Student: A loop phenylalanine stands out at the site on this target, a hemerythrin-like domain-containing protein from Dysgonomonadaceae.

The target sequence is: MNQNRYKLDDVDYLPFMFGIEKIDSDHRHLIGIFNRMSEKADQEESTDFIKIIDELEKYSNFHFANEETLMKKANFDEIEEHVIQHQIFRQKINDFKTSIQFGSSTLEVEIVVFLRKWLLKHIIECDAKYVSSIKEYLNREEKNNLL

The starting minibinder is: DEYVEELLEEFIELLEEYAEVEENDPDDFDEQMELLDRMFQLMMQMTRILRESGDPEEFERIAGEIVSEIVRYLPQ

Modelled complex:
């Protein structure tokens, strides 16, 4: 729960990401994976790139499950639209994994650019919308536990 | 303070522009990505300044304004 590793990177992406520790930590981890993908896309070895895409797929699924759980508990009214965006991402990852089997390094750069855009757009357009609902739920749960 | 307010105004201008591109040219992914990157860079700059100032109330105020403007320009 407390994210001390989270504090070691007091830098770049952090600080106002919504104040929902679990979600903010997940987003930082996803950005770390994207940064490693960008480094590998500039290199030659597609086997390493495929491994990082598998890592991204697994962690994004873990993160999406965390978000969906919190949105359900908070009764966020646009959860269905948000879940659709998560499914679009999953499908796109599967499409990229299939296309990578043909081995083009130019494709790897295009994949990194698309996935970075998707993440930033998702955080801005979709995740920002649940912030007040989830914070209200978490505050209510904290008060009930103290009482 | 004055500098953070200038960055916030610039962020809101980019957000308005992003909302227009999203509505009018939803397939222009390059323009959308450029605007998103610039918006996130401004958010990071404001955050660094606010953390270094050591004023958590000002940090929360600016963060709240950013979220409020996002919801305003990109409605449900």
């Amino acid at each position: 729960m407390n994210q001390n590793r989270y504090k070691l990177d007091d830098v770049d992406y952090l600080p106002f990401m919504f104040g929902i520790e679990k979600i903010d930590s997940d987003h930082r981890h996803l950005i770390g994976i994207f940064n490693r993908m960008s480094e590998k896309a500039d290199q030659e070895e597609s086997t390493d790139f495929i491994k990082i895409i598998d890592e991204l797929e697994k962690y994004s699924n873990f993160h999406f499950a965390n978000e969906e759980t919190l949105m359900k508990k908070a009764n966020f009214d646009e959860i269905e639209e948000h879940v659709i965006q998560h499914q679009i991402f999953r499908q796109k990852i599967n499409d990229f994994k299939t296309s990578i089997q043909f081995g083009s390094s130019t494709l790897e750069v295009e994949i990194v650019v698309f996935l970075r855009k998707w993440l930033l757009k998702h955080i801005i357009e979709c995740d920002a919308k649940y912030v007040s609902s989830i914070k209200e739920y978490l505050n209510r749960e904290e008060k009930n536990n103290l009482l | 303070d004055e500098y953070v307010e200038e960055l916030l105004e610039e962020f809101i201008e980019l957000l308005e522009e992003y909302a227009e591109v999203e509505e009018n040219d939803p397939d222009d992914f390059d323009e959308q990505m450029e605007l998103l990157d610039r918006m996130f860079q401004l958010m990071m700059q404001m955050t660094r300044i606010l953390r270094e100032s050591g004023d958590p109330e000002e940090f929360e105020r600016i963060a709240g304004e950013i979220v409020s403007e996002i919801v305003r320009y990109l409605p449900q």

What surrounds that residue?

Tutor: Target Phe16 lies near Tyr13 and Leu14. Another stretch of target helix presents nonpolar Leu120 and Ile124 among charged Arg116, Lys117, Lys121 and Glu125. All the complexes here are models, so every outcome is a prediction, not a measurement.

Student: What does Y18E/R51I/L74D do to the starting binder?

Tutor: It is predicted to weaken binding, with no reliable pose. Binder Tyr18 and Leu74 both touch target Glu125, so acids there may be repelled. Binder Arg51, which rests on target Pro15, changes too, so the blame is unclear.

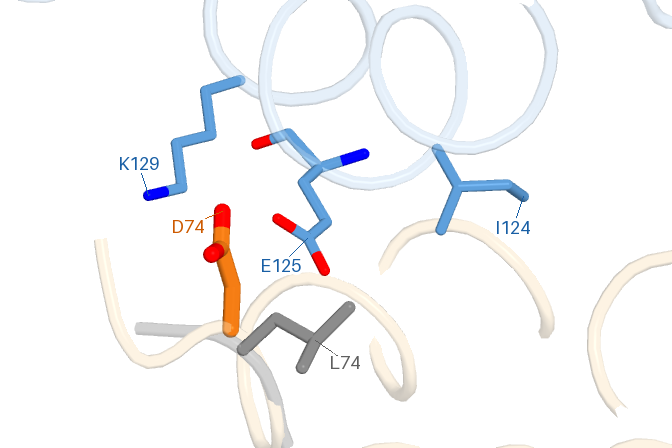
L74D overlaid on the earlier pose near target Ile124, Glu125 and Lys129, with the old side chain gray, the new orange and target residues blue. Dashes in these pictures mark polar contacts in a single prediction; the text follows the consensus of the predictions, so the two can differ.

Student: And M33D, in the second helix?

Tutor: Predicted binding is about unchanged. Aspartate keeps methionine's contact with target Lys117 and adds a salt bridge, but binder Phe29 loses that lysine, perhaps offsetting the gain.

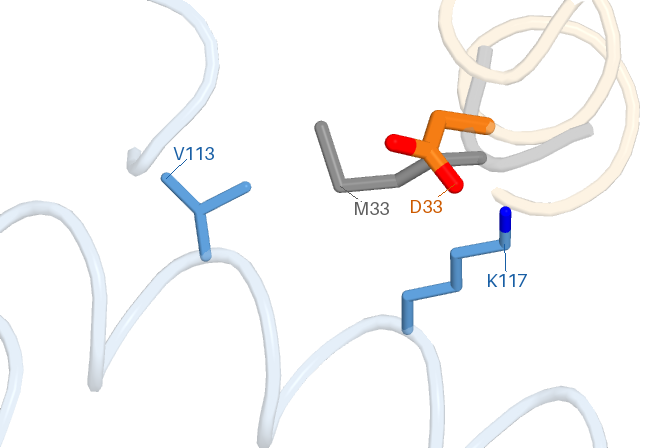
M33D with target Val113 and Lys117.

Student: How does F40S fare?

Tutor: It is computed to be unfavorable, and the placement becomes uncertain. Binder Phe40 covers target Leu120, Ile123 and Ile124, a nonpolar patch that serine is probably too small to fill.

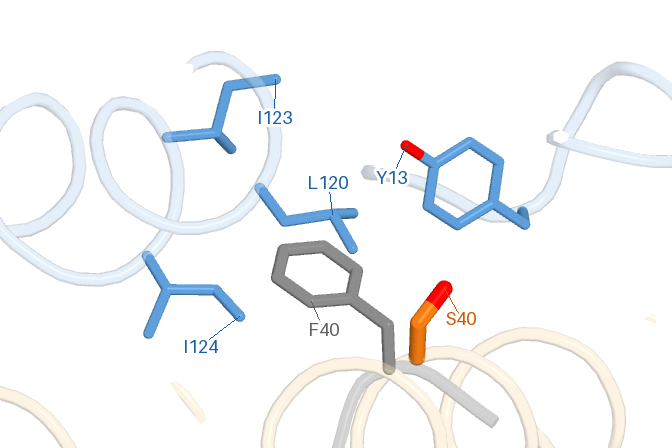
F40S with target Tyr13, Leu120, Ile123 and Ile124.

Student: What about F59P/A63D, in the third helix?

Tutor: Weaker binding is predicted, without a trustworthy pose. Binder Phe59 lies against target Phe16, which Ala63 grazes. Proline may disturb the helix, or aspartate may sit poorly beside the ring.

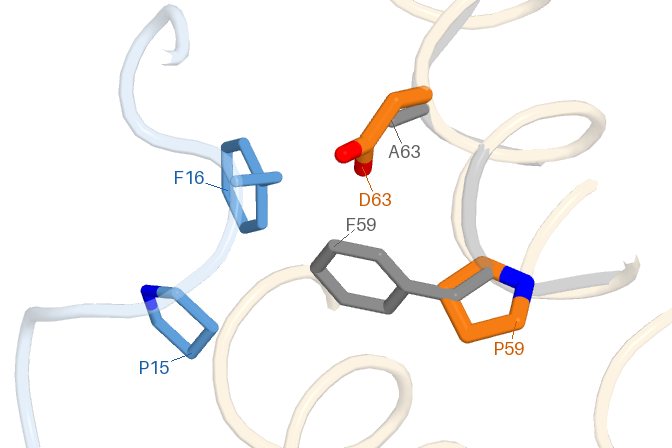
F59P/A63D overlaid on the earlier pose, with target Pro15 and Phe16.

Student: And Y18H, in the first helix?

Tutor: This mutant is predicted to weaken binding and has no dependable pose. The tyrosine hydrogen-bonds to target Glu125, which the shorter histidine may not reach.

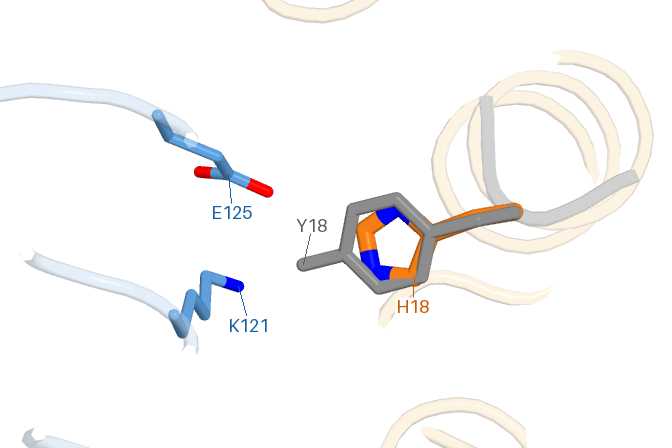
Y18H overlaid on the earlier pose, with target Lys121 and Glu125.

Student: What comes of T47S?

Tutor: It is predicted to strengthen binding and becomes the current lead. Threonine rests on target Pro15 and Phe16, whereas serine hydrogen-bonds to the backbone of target Leu14. Losing the methyl may allow that bond.

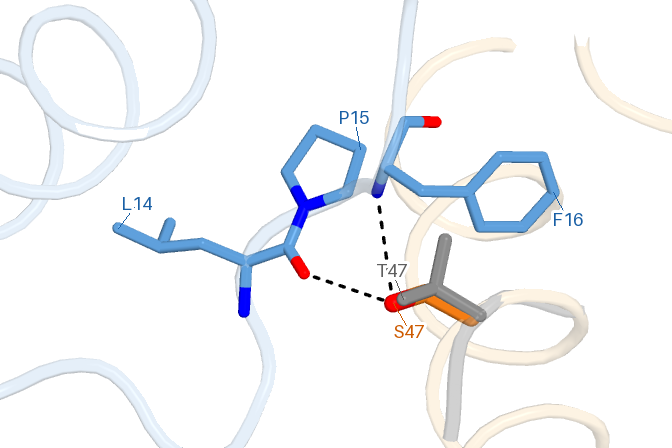
T47S with the old binder overlaid on the new pose, by target Leu14, Pro15 and Phe16.

Student: And S47M at that position?

Tutor: That is computed to be strongly unfavorable, with no convincing pose. Methionine cannot make serine's hydrogen bond, and its long chain may fit poorly here.

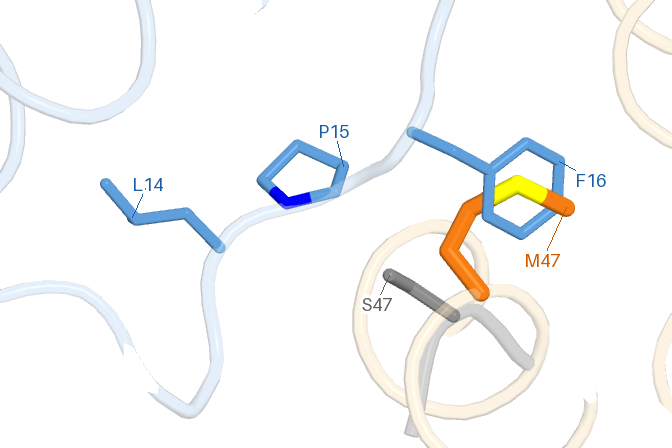
S47M overlaid on the earlier pose, with target Leu14, Pro15 and Phe16.

Student: How about D37V/V67P?

Tutor: The pair is predicted to weaken binding greatly, leaving the pose unresolved. It removes binder Asp37's salt bridge to target Arg116 and puts a helix proline where Val67 meets target Phe18 and Val131. Their effects cannot be separated here.

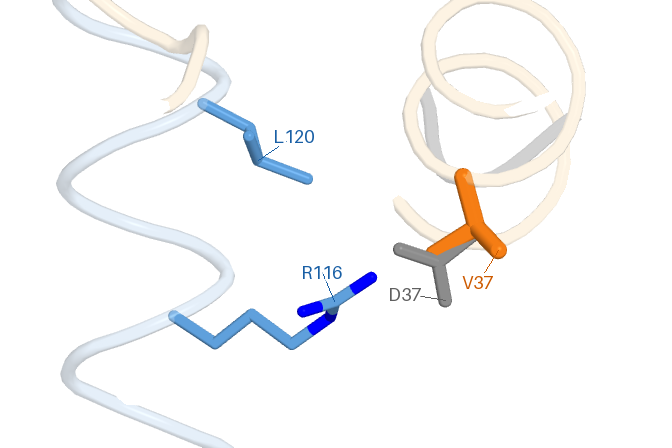
D37V overlaid on the earlier pose, with target Arg116 and Leu120.

Student: What happens with Y18E/D37L/F59L?

Tutor: It is computed to be unfavorable. Binder Leu37 trades the salt bridge for packing on target Arg116 and Leu120, and Leu59 meets target Phe16. However, binder Glu18 faces the like charge of target Glu125, and binder Phe40 leaves target Ile123 and Ile124. Either could contribute.

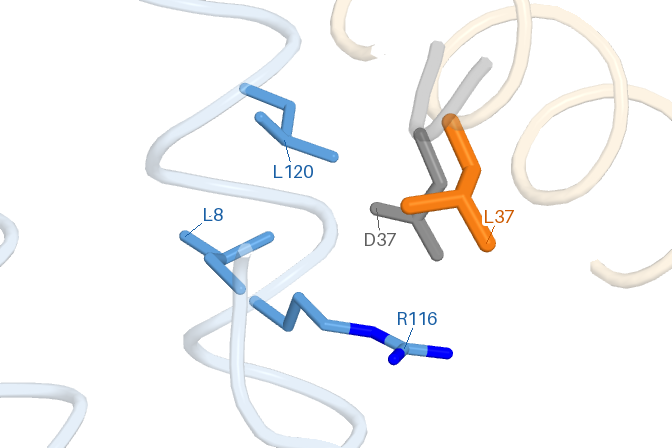
D37L with target Leu8, Arg116 and Leu120.

Student: And M44H?

Tutor: The computed effect is roughly neutral. Histidine packs against target Tyr13 instead of methionine's partners, target Leu14 and Pro15, apparently an even trade.

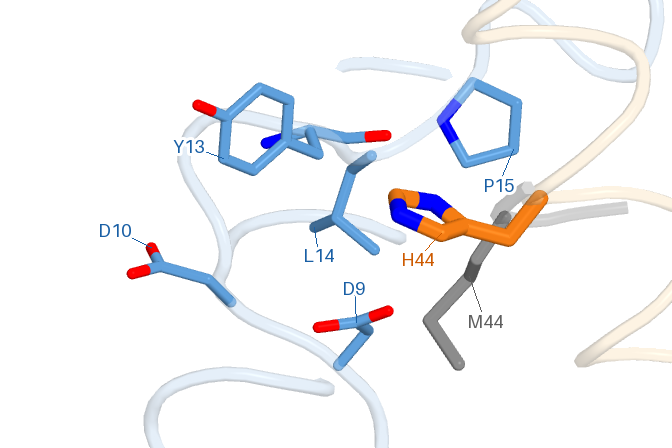
M44H with target Asp9, Asp10, Tyr13, Leu14 and Pro15.

Student: What does I70M/Q76Y do?

Tutor: It is predicted to weaken binding sharply, and no credible pose emerges. Binder Ile70 sits against target Ile124 and Ala128, while terminal Gln76 only brushes target Lys129. Flexible methionine may fit less well, though the tyrosine could also matter.

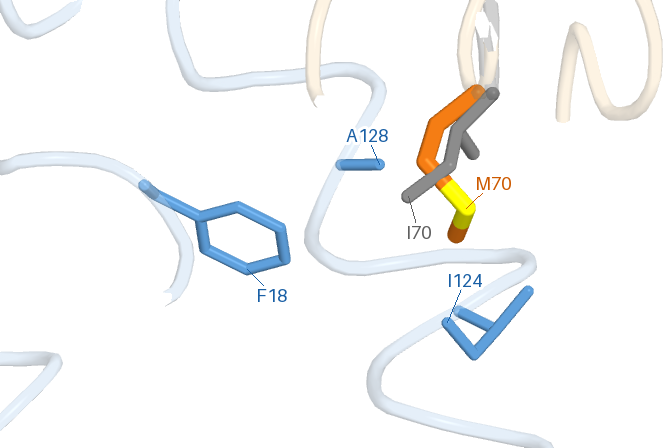
I70M overlaid on the earlier pose, with target Phe18, Ile124 and Ala128.

Student: And D37K/R51K/I70L?

Tutor: This mutant is computed to be unfavorable. Binder Leu70 keeps isoleucine's partners, and Lys51 loses only faint contacts. Binder Lys37 gives up the bridge to target Arg116 for target Tyr6 and the Arg5 backbone, possibly pushed away by like charge.

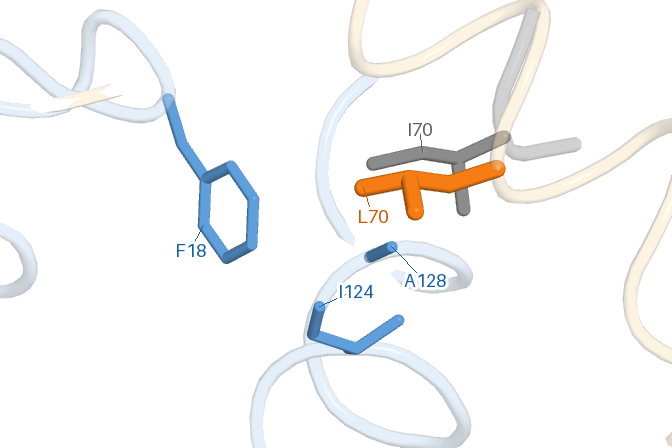
I70L with target Phe18, Ile124 and Ala128.

Student: How does S47W/I62W turn out?

Tutor: Much weaker binding is predicted, with the placement in doubt. Binder Ile62 has no lasting target contact. At position 47, tryptophan removes the bond to target Leu14 and may crowd the loop, though neither substitution is isolated.

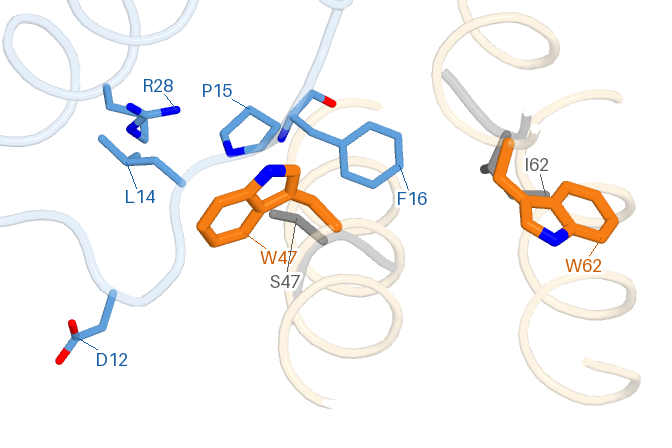
S47W/I62W overlaid on the earlier pose, with target Asp12, Leu14, Pro15, Phe16 and Arg28.

Student: What about D37V/F40Y?

Tutor: It is computed to be favorable and becomes the current lead. Binder Val37 exchanges the salt bridge for packing on target Leu120. Binder Tyr40 keeps Leu120, reaches target Leu8, Asp9 and Phe16, and hydrogen-bonds to Asp9's backbone. It leaves target Ile124, which binder Met43 now covers. Valine at 37 is thus acceptable in this combination.

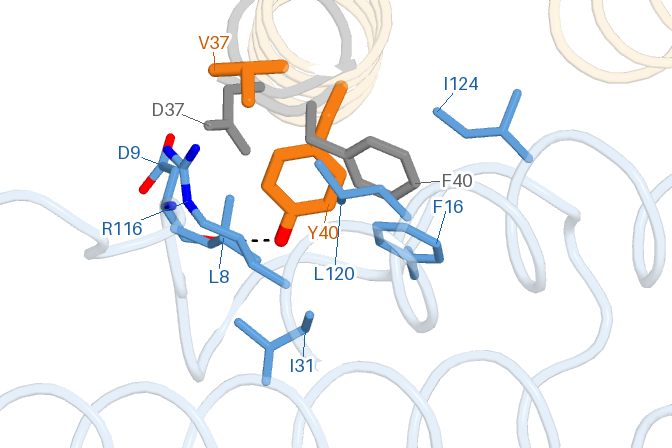
D37V/F40Y with target Leu8, Asp9, Phe16, Ile31, Arg116, Leu120 and Ile124.

Student: And Q32E/M33E/Q41N?

Tutor: Together they are predicted to strengthen binding, and all are carried forward. Binder Glu32 turns a hydrogen bond with target Lys117 into a salt bridge, and Glu33 adds charge pairing with target Arg116, where methionine only packed. Binder Asn41 just skims target Asp9. Charge matching is the likely reason.

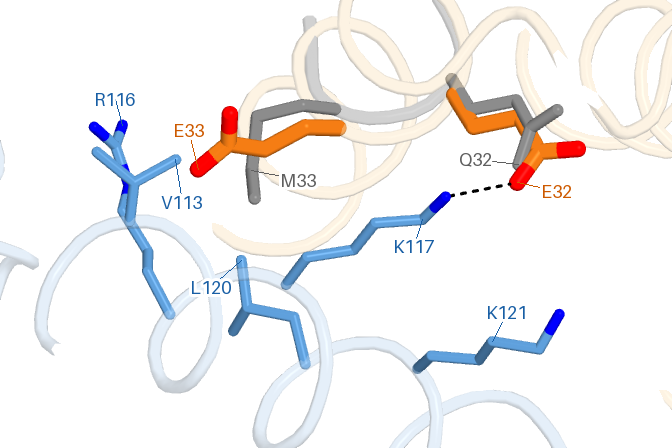
Q32E/M33E with target Val113, Arg116, Lys117, Leu120 and Lys121.

Student: What does V67P do alone?

Tutor: It leaves predicted binding about level and is not kept. Proline retains valine's contacts with target Phe18 and Val131 and adds target Ala128. Both substitutions from the earlier D37V/V67P are therefore tolerated in other settings, and the contacts do not explain that loss.

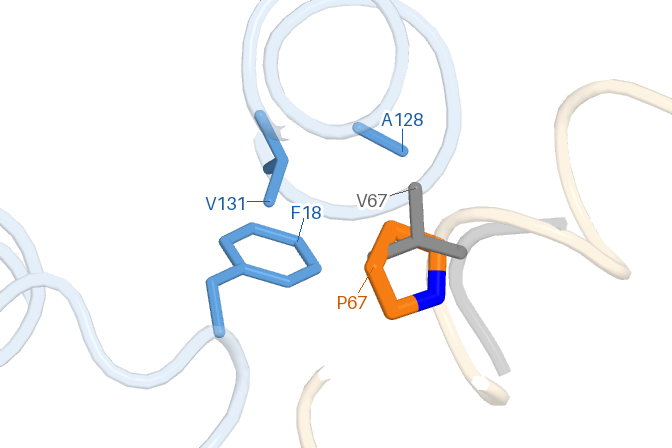
V67P with target Phe18, Ala128 and Val131.

Student: And I62V/I66L/Q76R?

Tutor: Little change is computed, so the current lead stays. Binder position 62 remains out of contact, Leu66 loosens on target Met17, and Arg76 loses glutamine's hydrogen bond to target Glu78. These look like peripheral contacts.

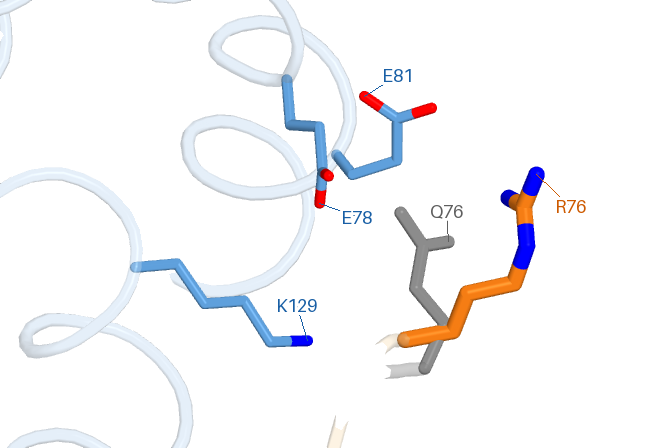
Q76R with target Glu78, Glu81 and Lys129.

Student: How does S47I/A63Q fare?

Tutor: It is predicted to strengthen binding and takes over as the current lead. By now binder Ser47 only grazes target Pro15 and Met17, whereas isoleucine packs on target Tyr13, Phe16 and Met17. Binder Gln63 keeps alanine's contact with Met17, adds target Phe18, and hydrogen-bonds to target Lys135 and the Phe16 backbone. Either or both may help.

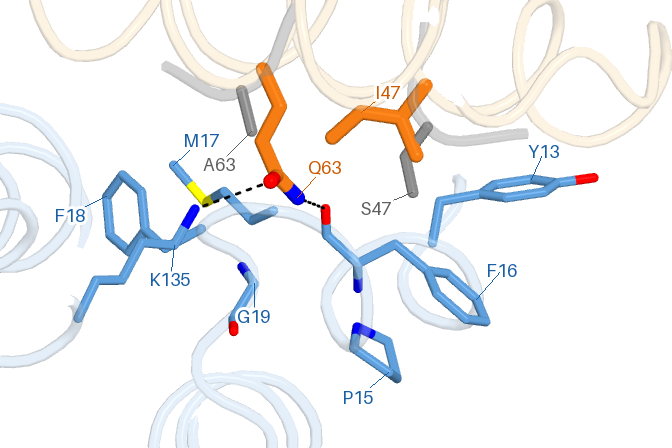
S47I/A63Q with target Tyr13, Pro15, Phe16, Met17, Phe18, Gly19 and Lys135.

Student: And F59P by itself?

Tutor: It is computed to be unfavorable. Proline still touches target Phe16, but it offers less surface than phenylalanine and may strain the helix.

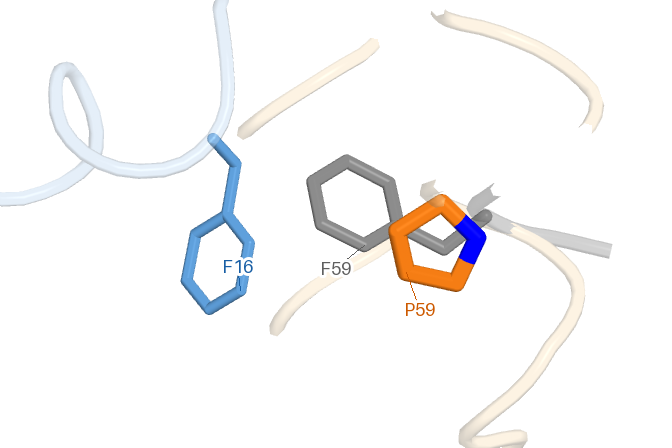
F59P with target Phe16.

Student: Which design comes out best?

Tutor: The S47I/A63Q mutant, which differs from the start by Q32E/M33E/D37V/F40Y/Q41N/T47I/A63Q. It is predicted to bind far more strongly, with a confidently modeled interface.

Its sequence is: DEYVEELLEEFIELLEEYAEVEENDPDDFDEEEELLVRMYNLMMQMIRILRESGDPEEFERIQGEIVSEIVRYLPQ

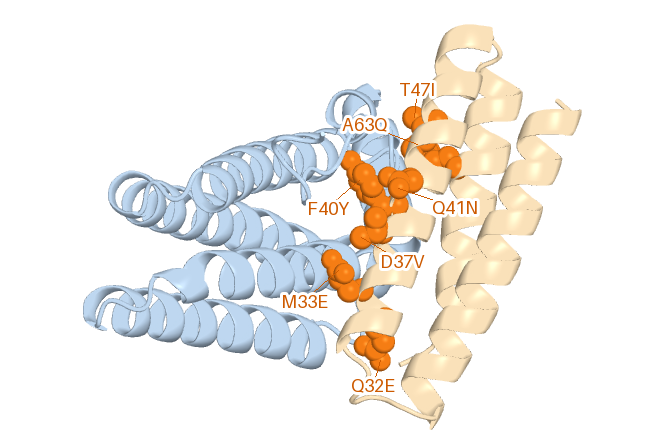
The final complex, with the target pale blue, the binder pale orange and the changed side chains as orange spheres.

Student: So what does this target want from a binder?

Tutor: The predictions favor an aromatic at binder position 40 over target Leu120, with nonpolar residues at 37, 43 and 70 covering Leu120 and Ile124. They favor glutamates at binder 32 and 33 facing target Lys117 and Arg116, and tyrosine at 18 for target Glu125. Around the target's Phe16 loop, the preferred binder residues are Phe59 and Ile47 paired with hydrogen-bonding Gln63.

They disfavor serine at binder 40, histidine at 18, methionine at 47 and proline at 59. Acids facing target Glu125, lysine at binder 37, tryptophan at 47 and methionine at 70 also look risky, though those appear only in combinations.